Client: The target is a calcineurin-like phosphoesterase domain-containing protein from Bacillota, possibly just one domain of it: MAIFVTGDTHGDFTRFKKEIFYEQAELTKDDCVIIAGDFGSVWDGSARERCQLDWLERKSFTTLFVSGNHENFDLLAEYPTEDWHGGKVQRIRPSVIHLLRGQVYDIQGKTFFTMGGGSSHDISGGILEPDDPQFKRKRRKLDASRALYRVNHRSWWKEELPSEEEYQTARASLEEHGWKVDYIVTHCGPTSVQDELSGRFYKADPLTDFLDEVAERCAFRNWFLGHYHVNSVIREKFAILYEQIIRLKI

The starting nanobody, numbered sequentially along its chain: QVQLVESGGGSVQAGGSLRLSCAASGNIDSLYAMGWFRQGPGKEREGVASIITDIGLTYYTDSVKGRFTISQDNAKNTIYLQMNSLKPEDTAMYFCAGRTRYSDDYLDPKDYDYWGRGTQVTVSS

Structure prediction before any mutation:
Amino acid sequence: MAIFVTGDTHGDFTRFKKEIFYEQAELTKDDCVIIAGDFGSVWDGSARERCQLDWLERKSFTTLFVSGNHENFDLLAEYPTEDWHGGKVQRIRPSVIHLLRGQVYDIQGKTFFTMGGGSSHDISGGILEPDDPQFKRKRRKLDASRALYRVNHRSWWKEELPSEEEYQTARASLEEHGWKVDYIVTHCGPTSVQDELSGRFYKADPLTDFLDEVAERCAFRNWFLGHYHVNSVIREKFAILYEQIIRLKI
Amino acid sequence: QVQLVESGGGSVQAGGSLRLSCAASGNIDSLYAMGWFRQGPGKEREGVASIITDIGLTYYTDSVKGRFTISQDNAKNTIYLQMNSLKPEDTAMYFCAGRTRYSDDYLDPKDYDYWGRGTQVTVSS
């Protein structure tokens, strides 16, 4: 039985084609691939997205993901939660599963702490409100200046960062496990890891600071994350993933 | 100590493929990463591809990206180098190497502790 991890897909699952991810020929639904956020196939609700989810469902393996900042949190909120391997999930398809924030799962006898979320970067133009009477004028002005902006409930959601309840759930789950797990999967990383990767270009936020606390207090073998669009290892234990699909040594 | 034994070298025409194997034995649990290095005629040894054994992340020198693939079989303690679309400039002695320590550069031969004897790859035009 195998567990794989990969980074941001952004709704592009070319990496899962048989000629690229050839190991899938030997996999079953008891095997899984975990996407470290920015799944991106729950985004616009289009027929194309639904076909893509059906295509993922037909793969030989189970697809798991944590949320990143490229998710439509309004659409995700429409899915009910259910119990799965010791934590709560949302089941997008029978074997396409959203791993919720602040959970510890038992997957093949290994414990996984998951904490999705991340800040959108490069939004110097701010966040526009579609119901603003001046929306079209403000958007035209920002487009003319080539400013980077997002539109609330269309390309950005405040739920990209965890709620206070989700932080409390995370602490309770870690406390229940004695602050010891085998693996951690997040989208963004601890503030200290982000600073090292970006030369302090990206700002800390409550999630990256919380993850710094987890990094100091929790015992773990490896921490897998995405978000930064590189394949790199920081401080021996933190694996930052983008397009590579790696197999865990369990 | 760790012993590394390469196999699979040979001669091919440009555009062809070869697959190299490197079997590791001994104190293999001490290895943090393994890699393939090459030395062409009159050139210094250079990194080709590497893999962090416990994590599975891979690194490639720019000239081989998209053509070469490093992989591992943990049950056999073996790494592989699948070399496709071979070019005459790929002609070299290819070495398997292993390292015990973490570092930021996985393609620097100075950071590797254990070395195989090498296997020759010759690509004719």
């Amino acid at each position: 039985m195998a567990i794989f991890v990969t980074g941001d897909t952004h709704g592009d699952f070319t990496r899962f084609k048989k000629e690229i991810f050839y190991e899938q020929a030997e996999l079953t639904k008891d095997d899984c691939v975990i996407i470290a956020g920015d799944f991106g196939s729950v985004w616009d609700g289009s027929a194309r997205e639904r076909c893509q989810l059906d295509w993922l469902e037909r793969k030989s393996f189970t697809t798991l993901f944590v949320s990143g900042n490229h998710e439509n949190f309004d659409l995700l909120a429409e899915y009910p939660t259910e119990d799965w391997h010791g934590g709560k999930v949302q089941r997008i398809r029978p074997s396409v599963i959203h791993l919720l924030r602040g959970q510890v799962y038992d997957i093949q006898g290994k414990t996984f702490f998951t904490m999705g979320g991340g800040s959108s970067h490069d939004i110097s133009g701010g966040i526009l409100e579609p119901d603003d009477p001046q929306f079209k004028r403000k958007r035209r002005k920002l487009d003319a200046s080539r400013a980077l902006y997002r539109v609330n409930h269309r390309s950005w959601w405040k739920e990209e960062l965890p709620s206070e309840e989700e932080y409390q759930t995370a602490r309770a789950s870690l406390e229940e496990h004695g602050w010891k797990v085998d693996y951690i999967v997040t989208h963004c990383g601890p503030t200290s890891v982000q600073d090292e990767l970006s030369g302090r270009f990206y700002k800390a936020d409550p999630l990256t600071d919380f993850l710094d606390e987890v990094a100091e207090r929790c015992a773990f073998r490896n921490w897998f994350l995405g978000h930064y669009h590189v394949n790199s290892v920081i401080r021996e234990k933190f694996a930052i993933l983008y397009e590579q699909i790696i197999r865990l040594k369990i | 100590q760790v012993q590394l034994v390469e196999s699979g070298g040979g001669s091919v025409q440009a555009g062809g493929s070869l697959r190299l194997s490197c079997a590791a034995s001994g104190n293999i649990d001490s290895l943090y990463a393994m890699g393939w290095f090459r030395q062409g005629p009159g050139k210094e040894r250079e990194g080709v591809a590497s893999i962090i054994t416990d994590i599975g992340l891979t690194y490639y020198t720019d000239s081989v990206k998209g053509r070469f693939t490093i992989s591992q079989d943990n049950a056999k303690n073996t790494i592989y180098l699948q070399m496709n679309s071979l070019k005459p400039e790929d002609t070299a002695m290819y070495f398997c190497a292993g390292r015990t320590r973490y570092s930021d550069d996985y393609l620097d031969p100075k950071d590797y502790d254990y070395w195989g004897r090498g296997t020759q790859v010759t690509v004719s035009s």

Consultant: Every structure and binding outcome here comes from a model, and none has been measured.

Client: The first mutant is D54E + D108N. What does it do?

Consultant: In the starting binder, Asp54 of CDR2 forms a salt bridge with the target's Lys249, while Asp108 of CDR3 has no lasting contact. Predicted affinity rises, making this the best design so far. Glu54 pairs with the target's Arg221 instead. The binder's Tyr59 gains a hydrogen bond to the target's Asn231 backbone, while its Tyr32 loses one to the Glu236 backbone. Glutamate's extra reach may suit these basic residues, but the two edits cannot be credited separately.

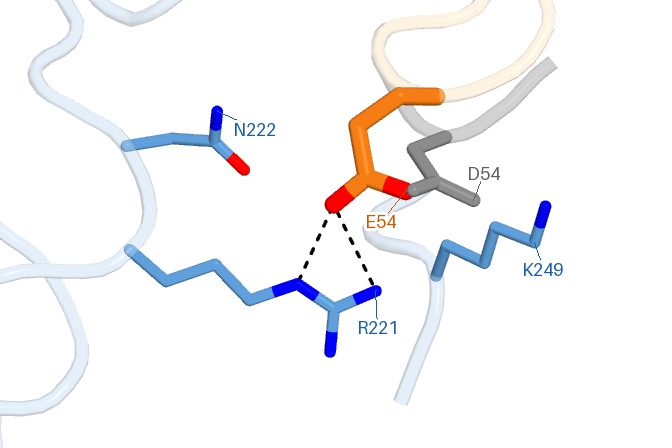
D54E beside the target's Arg221, Asn222 and Lys249, with the old side chain in gray, the new one in orange and target residues in blue. The close-ups each come from a single predicted structure, whose polar contacts are dashed; a bond that most other predictions lack is treated as absent in the text.

Client: With both edits carried forward, what about I55Y?

Consultant: Ile55, in CDR2, rests against the target's Asn222 and Ala239. Predicted affinity holds about level, so isoleucine stays. Tyrosine keeps those neighbors, reaches Phe224, Val233 and Ile246, and hydrogen bonds to Asn222 and the Glu236 backbone. However, the binder's Glu54 trades its salt bridge for a hydrogen bond to Asn222, which may cancel the benefit of the larger ring.

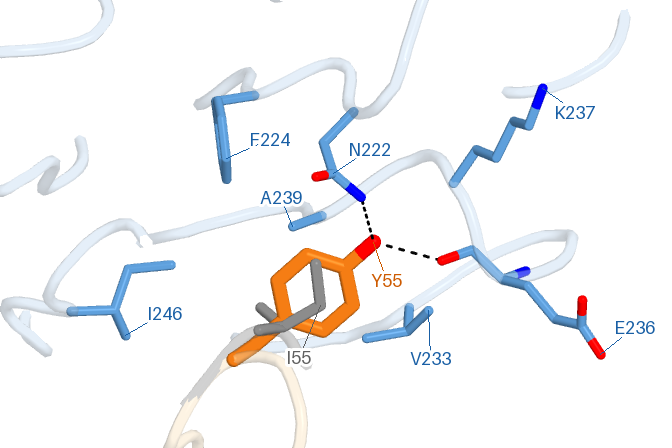
I55Y among the target's Asn222, Phe224, Val233, Glu236, Ala239 and Ile246.

Client: What happens with Y106A?

Consultant: Tyr106, in CDR3, only grazes the target's Ser232 and Val233. The model sees little difference in binding, and the edit is not kept. Alanine makes no lasting contact, and other interactions around the interface come and go. The ring probably contributes little in this design.

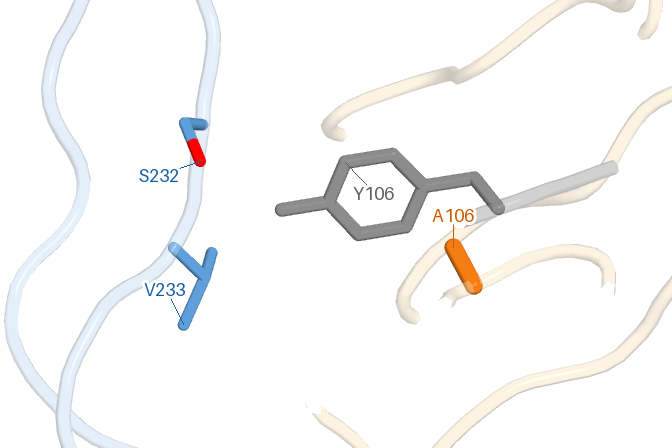
Y106A next to the target's Ser232 and Val233.

Client: And L57M?

Consultant: Leu57, in CDR2, lies across the target's Asn231, Ser232, Leu241, Gln244 and Ile246. This edit is expected to hurt, so leucine remains. Methionine shifts toward Val233 and Ala239, leaving Gln244 and Ile246. The binder's Ile55 also loses Asn222, and Tyr59 loses its hydrogen bond. Both side chains are hydrophobic, so leucine's branched shape may be what fits this surface.

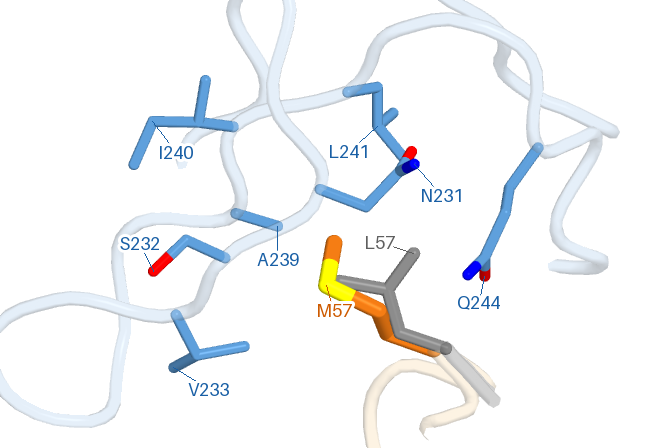
L57M with the target's Asn231, Ser232, Val233, Ala239, Leu241 and Gln244.

Client: How does Y32F + L57Y fare?

Consultant: Tyr32, in CDR1, leans on the target's Glu236, and Leu57 covers the patch just described. The mutant is much less likely to bind, by the model, and is dropped. It cannot be placed reliably on the target, so there are no new contacts to interpret. A ring at 57 could be too bulky, or the hydroxyl at 32 could matter, and this pair cannot tell us which.

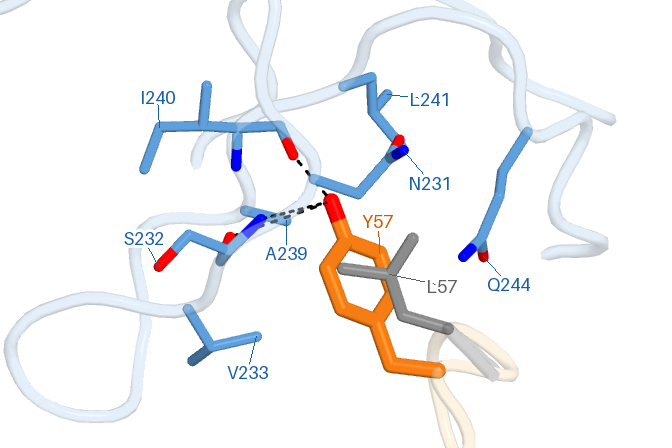
L57Y and the target's Asn231, Ser232, Val233, Ala239, Leu241 and Gln244.

Client: What about T53I?

Consultant: Thr53, in CDR2, just brushes the target's Lys249. Predicted affinity falls, and threonine is retained. Isoleucine makes the same faint contact. Elsewhere in the binder, Tyr106 gains a hydrogen bond to Ser232, but Ile55 loses Asn222 and Tyr59 loses its bond to Asn231. The contact at 53 does not explain the result, though a larger, nonpolar side chain might nudge the loop.

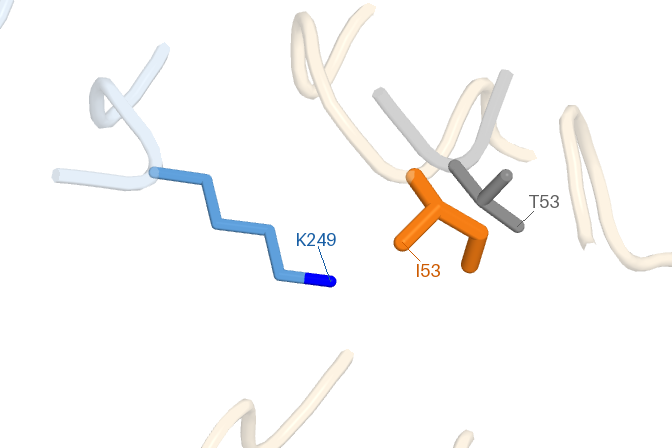
T53I near the target's Lys249.

Client: Suppose we take T58S + Y106H.

Consultant: Thr58, in CDR2, hydrogen bonds to the target's Gln244 through both backbone and side chain, and Tyr106 lightly touches Ser232 and Val233. Binding is predicted to be about the same, so neither edit is adopted. Ser58 keeps only the backbone bond, and His106 skims Val233. The binder's Tyr32 regains its hydrogen bond as Tyr59 loses its own. The side-chain bond at 58 seems dispensable here, unless other changes mask its loss.

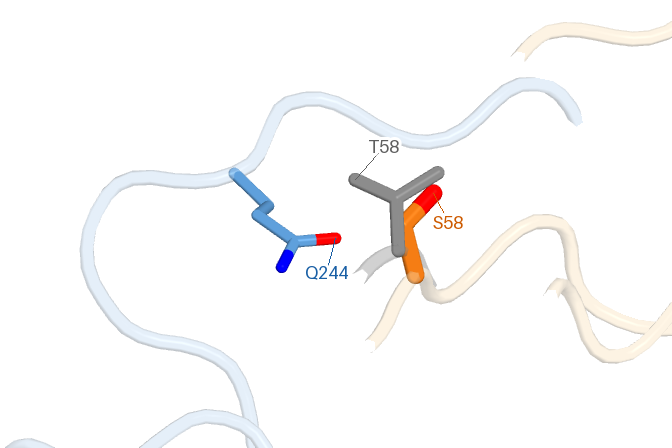
T58S beside the target's Gln244.

Client: What does I55L do?

Consultant: Ile55 still sits against the target's Asn222 and Ala239. The swap is expected to hurt and is set aside. Leucine contacts Phe224 and Ile246 instead, and the binder's Tyr59 loses its hydrogen bond. Leucine is the same size as isoleucine but branches farther from the backbone. Since the tolerated tyrosine kept contact with Asn222, filling the space beside that residue may count for more than hydrophobicity alone.

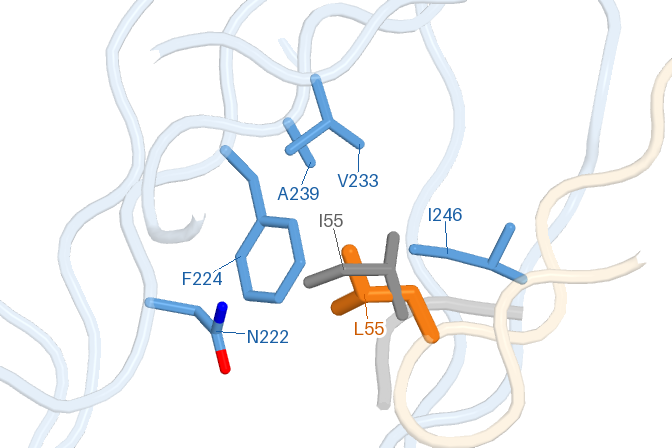
I55L among the target's Asn222, Phe224, Val233, Ala239 and Ile246.

Client: And E54P + I55L?

Consultant: Glu54 holds the salt bridge to the target's Arg221, with Ile55 beside it on Asn222 and Ala239. Predicted affinity falls sharply, and the pair is rejected. Pro54 merely grazes Lys249, Leu55 makes only faint contacts, and the binder's Leu57 comes away from Asn231 and Ser232. The loss exceeds that of I55L alone, so proline probably adds harm by removing the charge and constraining the loop's backbone.

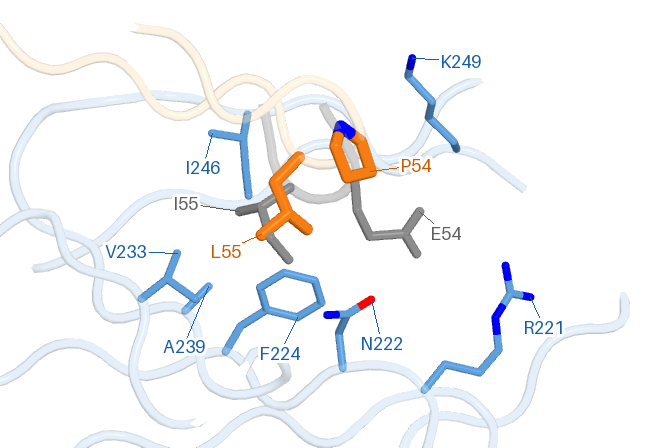
E54P + I55L with the target's Arg221, Asn222, Phe224, Ala239, Ile246 and Lys249.

Client: How about I55L + L57I?

Consultant: Ile55 meets the target's Asn222 and Ala239, while Leu57 spans Asn231, Ser232, Leu241, Gln244 and Ile246. By the model, this mutant is less likely to bind, so the best design so far stands. Leu55 touches only Phe224, and Ile57 gives up Ser232 and Gln244 while gaining Ala239. The binder's Tyr59 moves its hydrogen bond to the Val233 backbone, and Tyr102 gains one to the Arg235 backbone. I55L alone had a similar predicted cost, so little can be concluded about L57I.

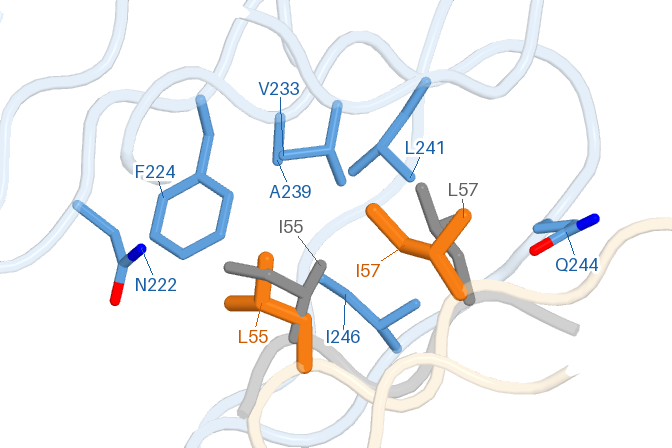
I55L + L57I against the target's Asn222, Phe224, Ala239, Leu241, Gln244 and Ile246.

Client: What about Y59F?

Consultant: Tyr59, in CDR2, hydrogen bonds to the backbone of the target's Asn231. Removing its hydroxyl is expected to help, and this becomes the best design so far. Phe59 settles against Ser232. The binder's Tyr32 regains its bond to the Glu236 backbone, Glu54 forms a backbone-to-backbone bond with Lys249, and Ile55 trades Ala239 for Phe224, though Leu57 loses Ser232. Freed from its hydrogen bond, the ring may let the loops seat better. A hydrogen bond need not be a net gain, since both partners must give up water to form it.

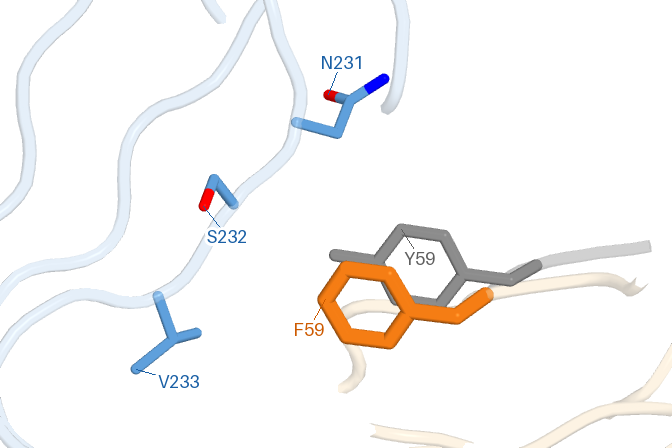
Y59F next to the target's Asn231, Ser232 and Val233.

Client: From that design, what does I28T + F59Y do?

Consultant: Ile28, in CDR1, has no lasting target contact, and Phe59 rests on the target's Ser232. Predicted affinity drops steeply, so Ile28 and Phe59 stay. Tyr59 bonds to the Asn231 backbone again, and the contacts gained with phenylalanine disappear. That fits a preference for phenylalanine, but the loss is larger than the earlier gain. Thr28 makes no lasting contact either, so any added harm from it would probably be indirect, perhaps through the shape of CDR1.

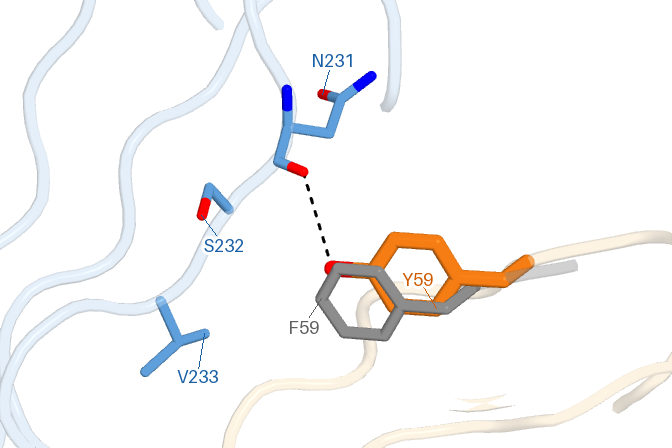
F59Y with the target's Asn231, Ser232 and Val233.

Client: And D105N + Y106M?

Consultant: Both are in CDR3. Asp105 has no lasting contact, while Tyr106 now hydrogen bonds to the target's Ser232 and the Val233 backbone. The model finds this mutant more likely to bind, and it takes over as the best design so far. Met106 lies against Val233, as does the binder's Phe59, and Asn105 stays clear of the target. Meanwhile, Ile55 loses Ile246, and Leu57 loses Asn231 and Leu241. Nonpolar cover over Val233 may be worth more than the lost bonds, or removing a negative charge may help. Neither edit is isolated.

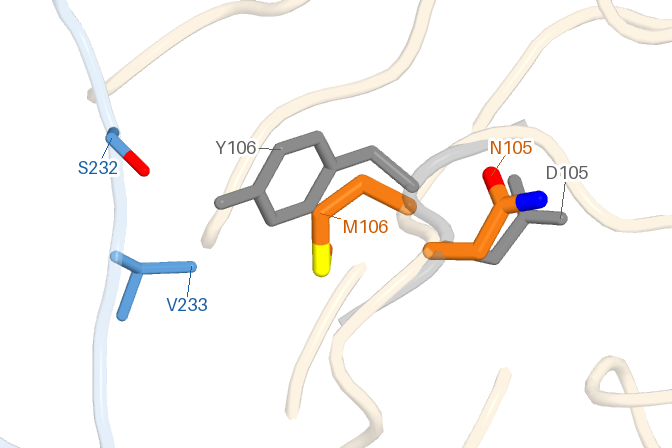
D105N + Y106M near the target's Ser232 and Val233.

Client: Building on that, how does T58S + Y102E fare?

Consultant: Thr58 still holds the target's Gln244 through backbone and side chain. Tyr102, in CDR3, lies along Val233, Arg235 and Glu236 and hydrogen bonds to the Arg235 backbone. The pair is expected to hurt badly and is discarded. Ser58 again keeps only its backbone bond, and Glu102 makes just a glancing contact with Glu236. T58S was tolerated in an earlier pairing, so suspicion falls on Y102E, which removes a broad ring and puts one acid near another.

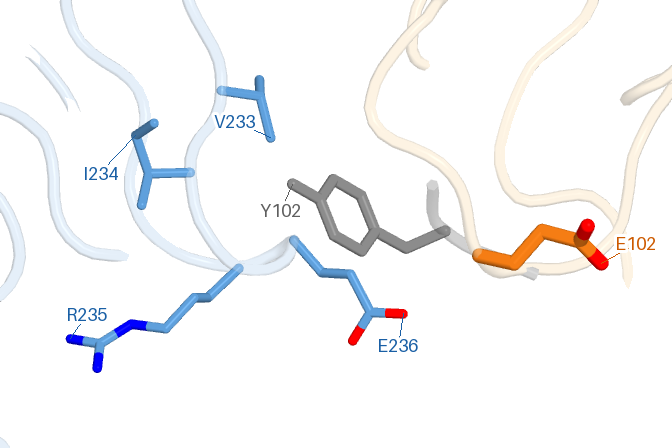
Y102E beside the target's Val233, Ile234, Arg235 and Glu236.

Client: What happens with I55S?

Consultant: Ile55 now nestles among the target's Asn222, Phe224 and Leu248. There is a large fall in predicted affinity, so isoleucine stays. Serine reaches only Phe224, and the binder's Leu57 picks up Ser232 and Val233 without making up the loss. A small polar side chain probably leaves this largely hydrophobic site underfilled. Like leucine, it also lets go of Asn222.

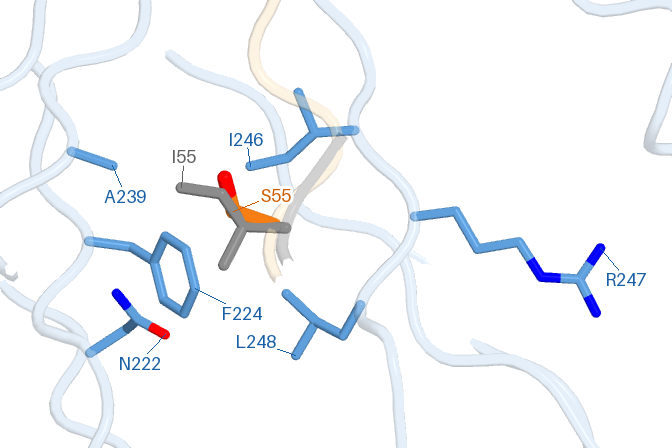
I55S among the target's Asn222, Phe224, Ile246 and Leu248.

Client: Which design is best overall?

Consultant: The one carrying D54E + Y59F + D105N + Y106M + D108N. Its predicted affinity is far above that of the start, and the model is confident about its interface.

Its sequence is: QVQLVESGGGSVQAGGSLRLSCAASGNIDSLYAMGWFRQGPGKEREGVASIITEIGLTFYTDSVKGRFTISQDNAKNTIYLQMNSLKPEDTAMYFCAGRTRYSDNMLNPKDYDYWGRGTQVTVSS

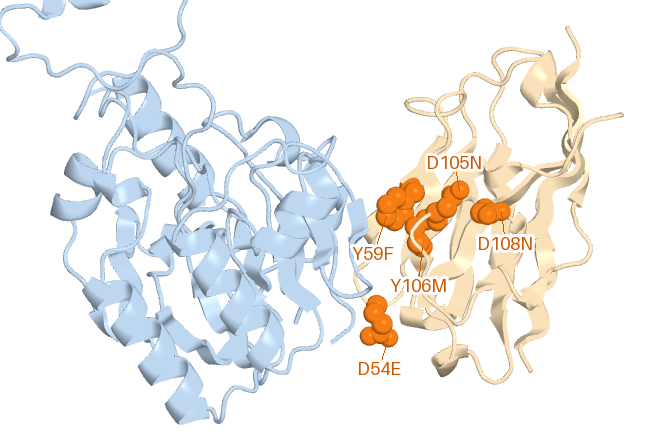
The whole final complex, with the target in pale blue, the binder in pale orange and side chains that differ from the start as orange spheres.

Client: So what does this target want from a binder?

Consultant: The predictions favor an interface carried mainly by CDR2, with support from CDR3. At binder position 54, they favor an acid, and glutamate bridges to both Arg221 and Lys249 of the target in the final design. Position 55 needs enough bulk to reach Asn222, with isoleucine retained and tyrosine about equal. Leucine suits 57, next to Ile246, and the backbone at 58 holds Gln244.

Around the target's Val233, the favored design gathers nonpolar surface from Ile52, Phe59, Met106 and the ring of Tyr102, which also runs along Arg235 and Glu236. Tyr32 holds Glu236 as well. Asparagines at 105 and 108 belong to this design, though their own contributions are unknown.

The predictions argue against isoleucine at 53, leucine or serine at 55, methionine at 57 and tyrosine at 59. On evidence from paired edits, they also discourage proline at 54, glutamate at 102, the Y32F + L57Y combination and possibly threonine at 28. Overall, they favor a well-placed charge and closely fitting nonpolar side chains over simply adding contacts or hydrogen bonds.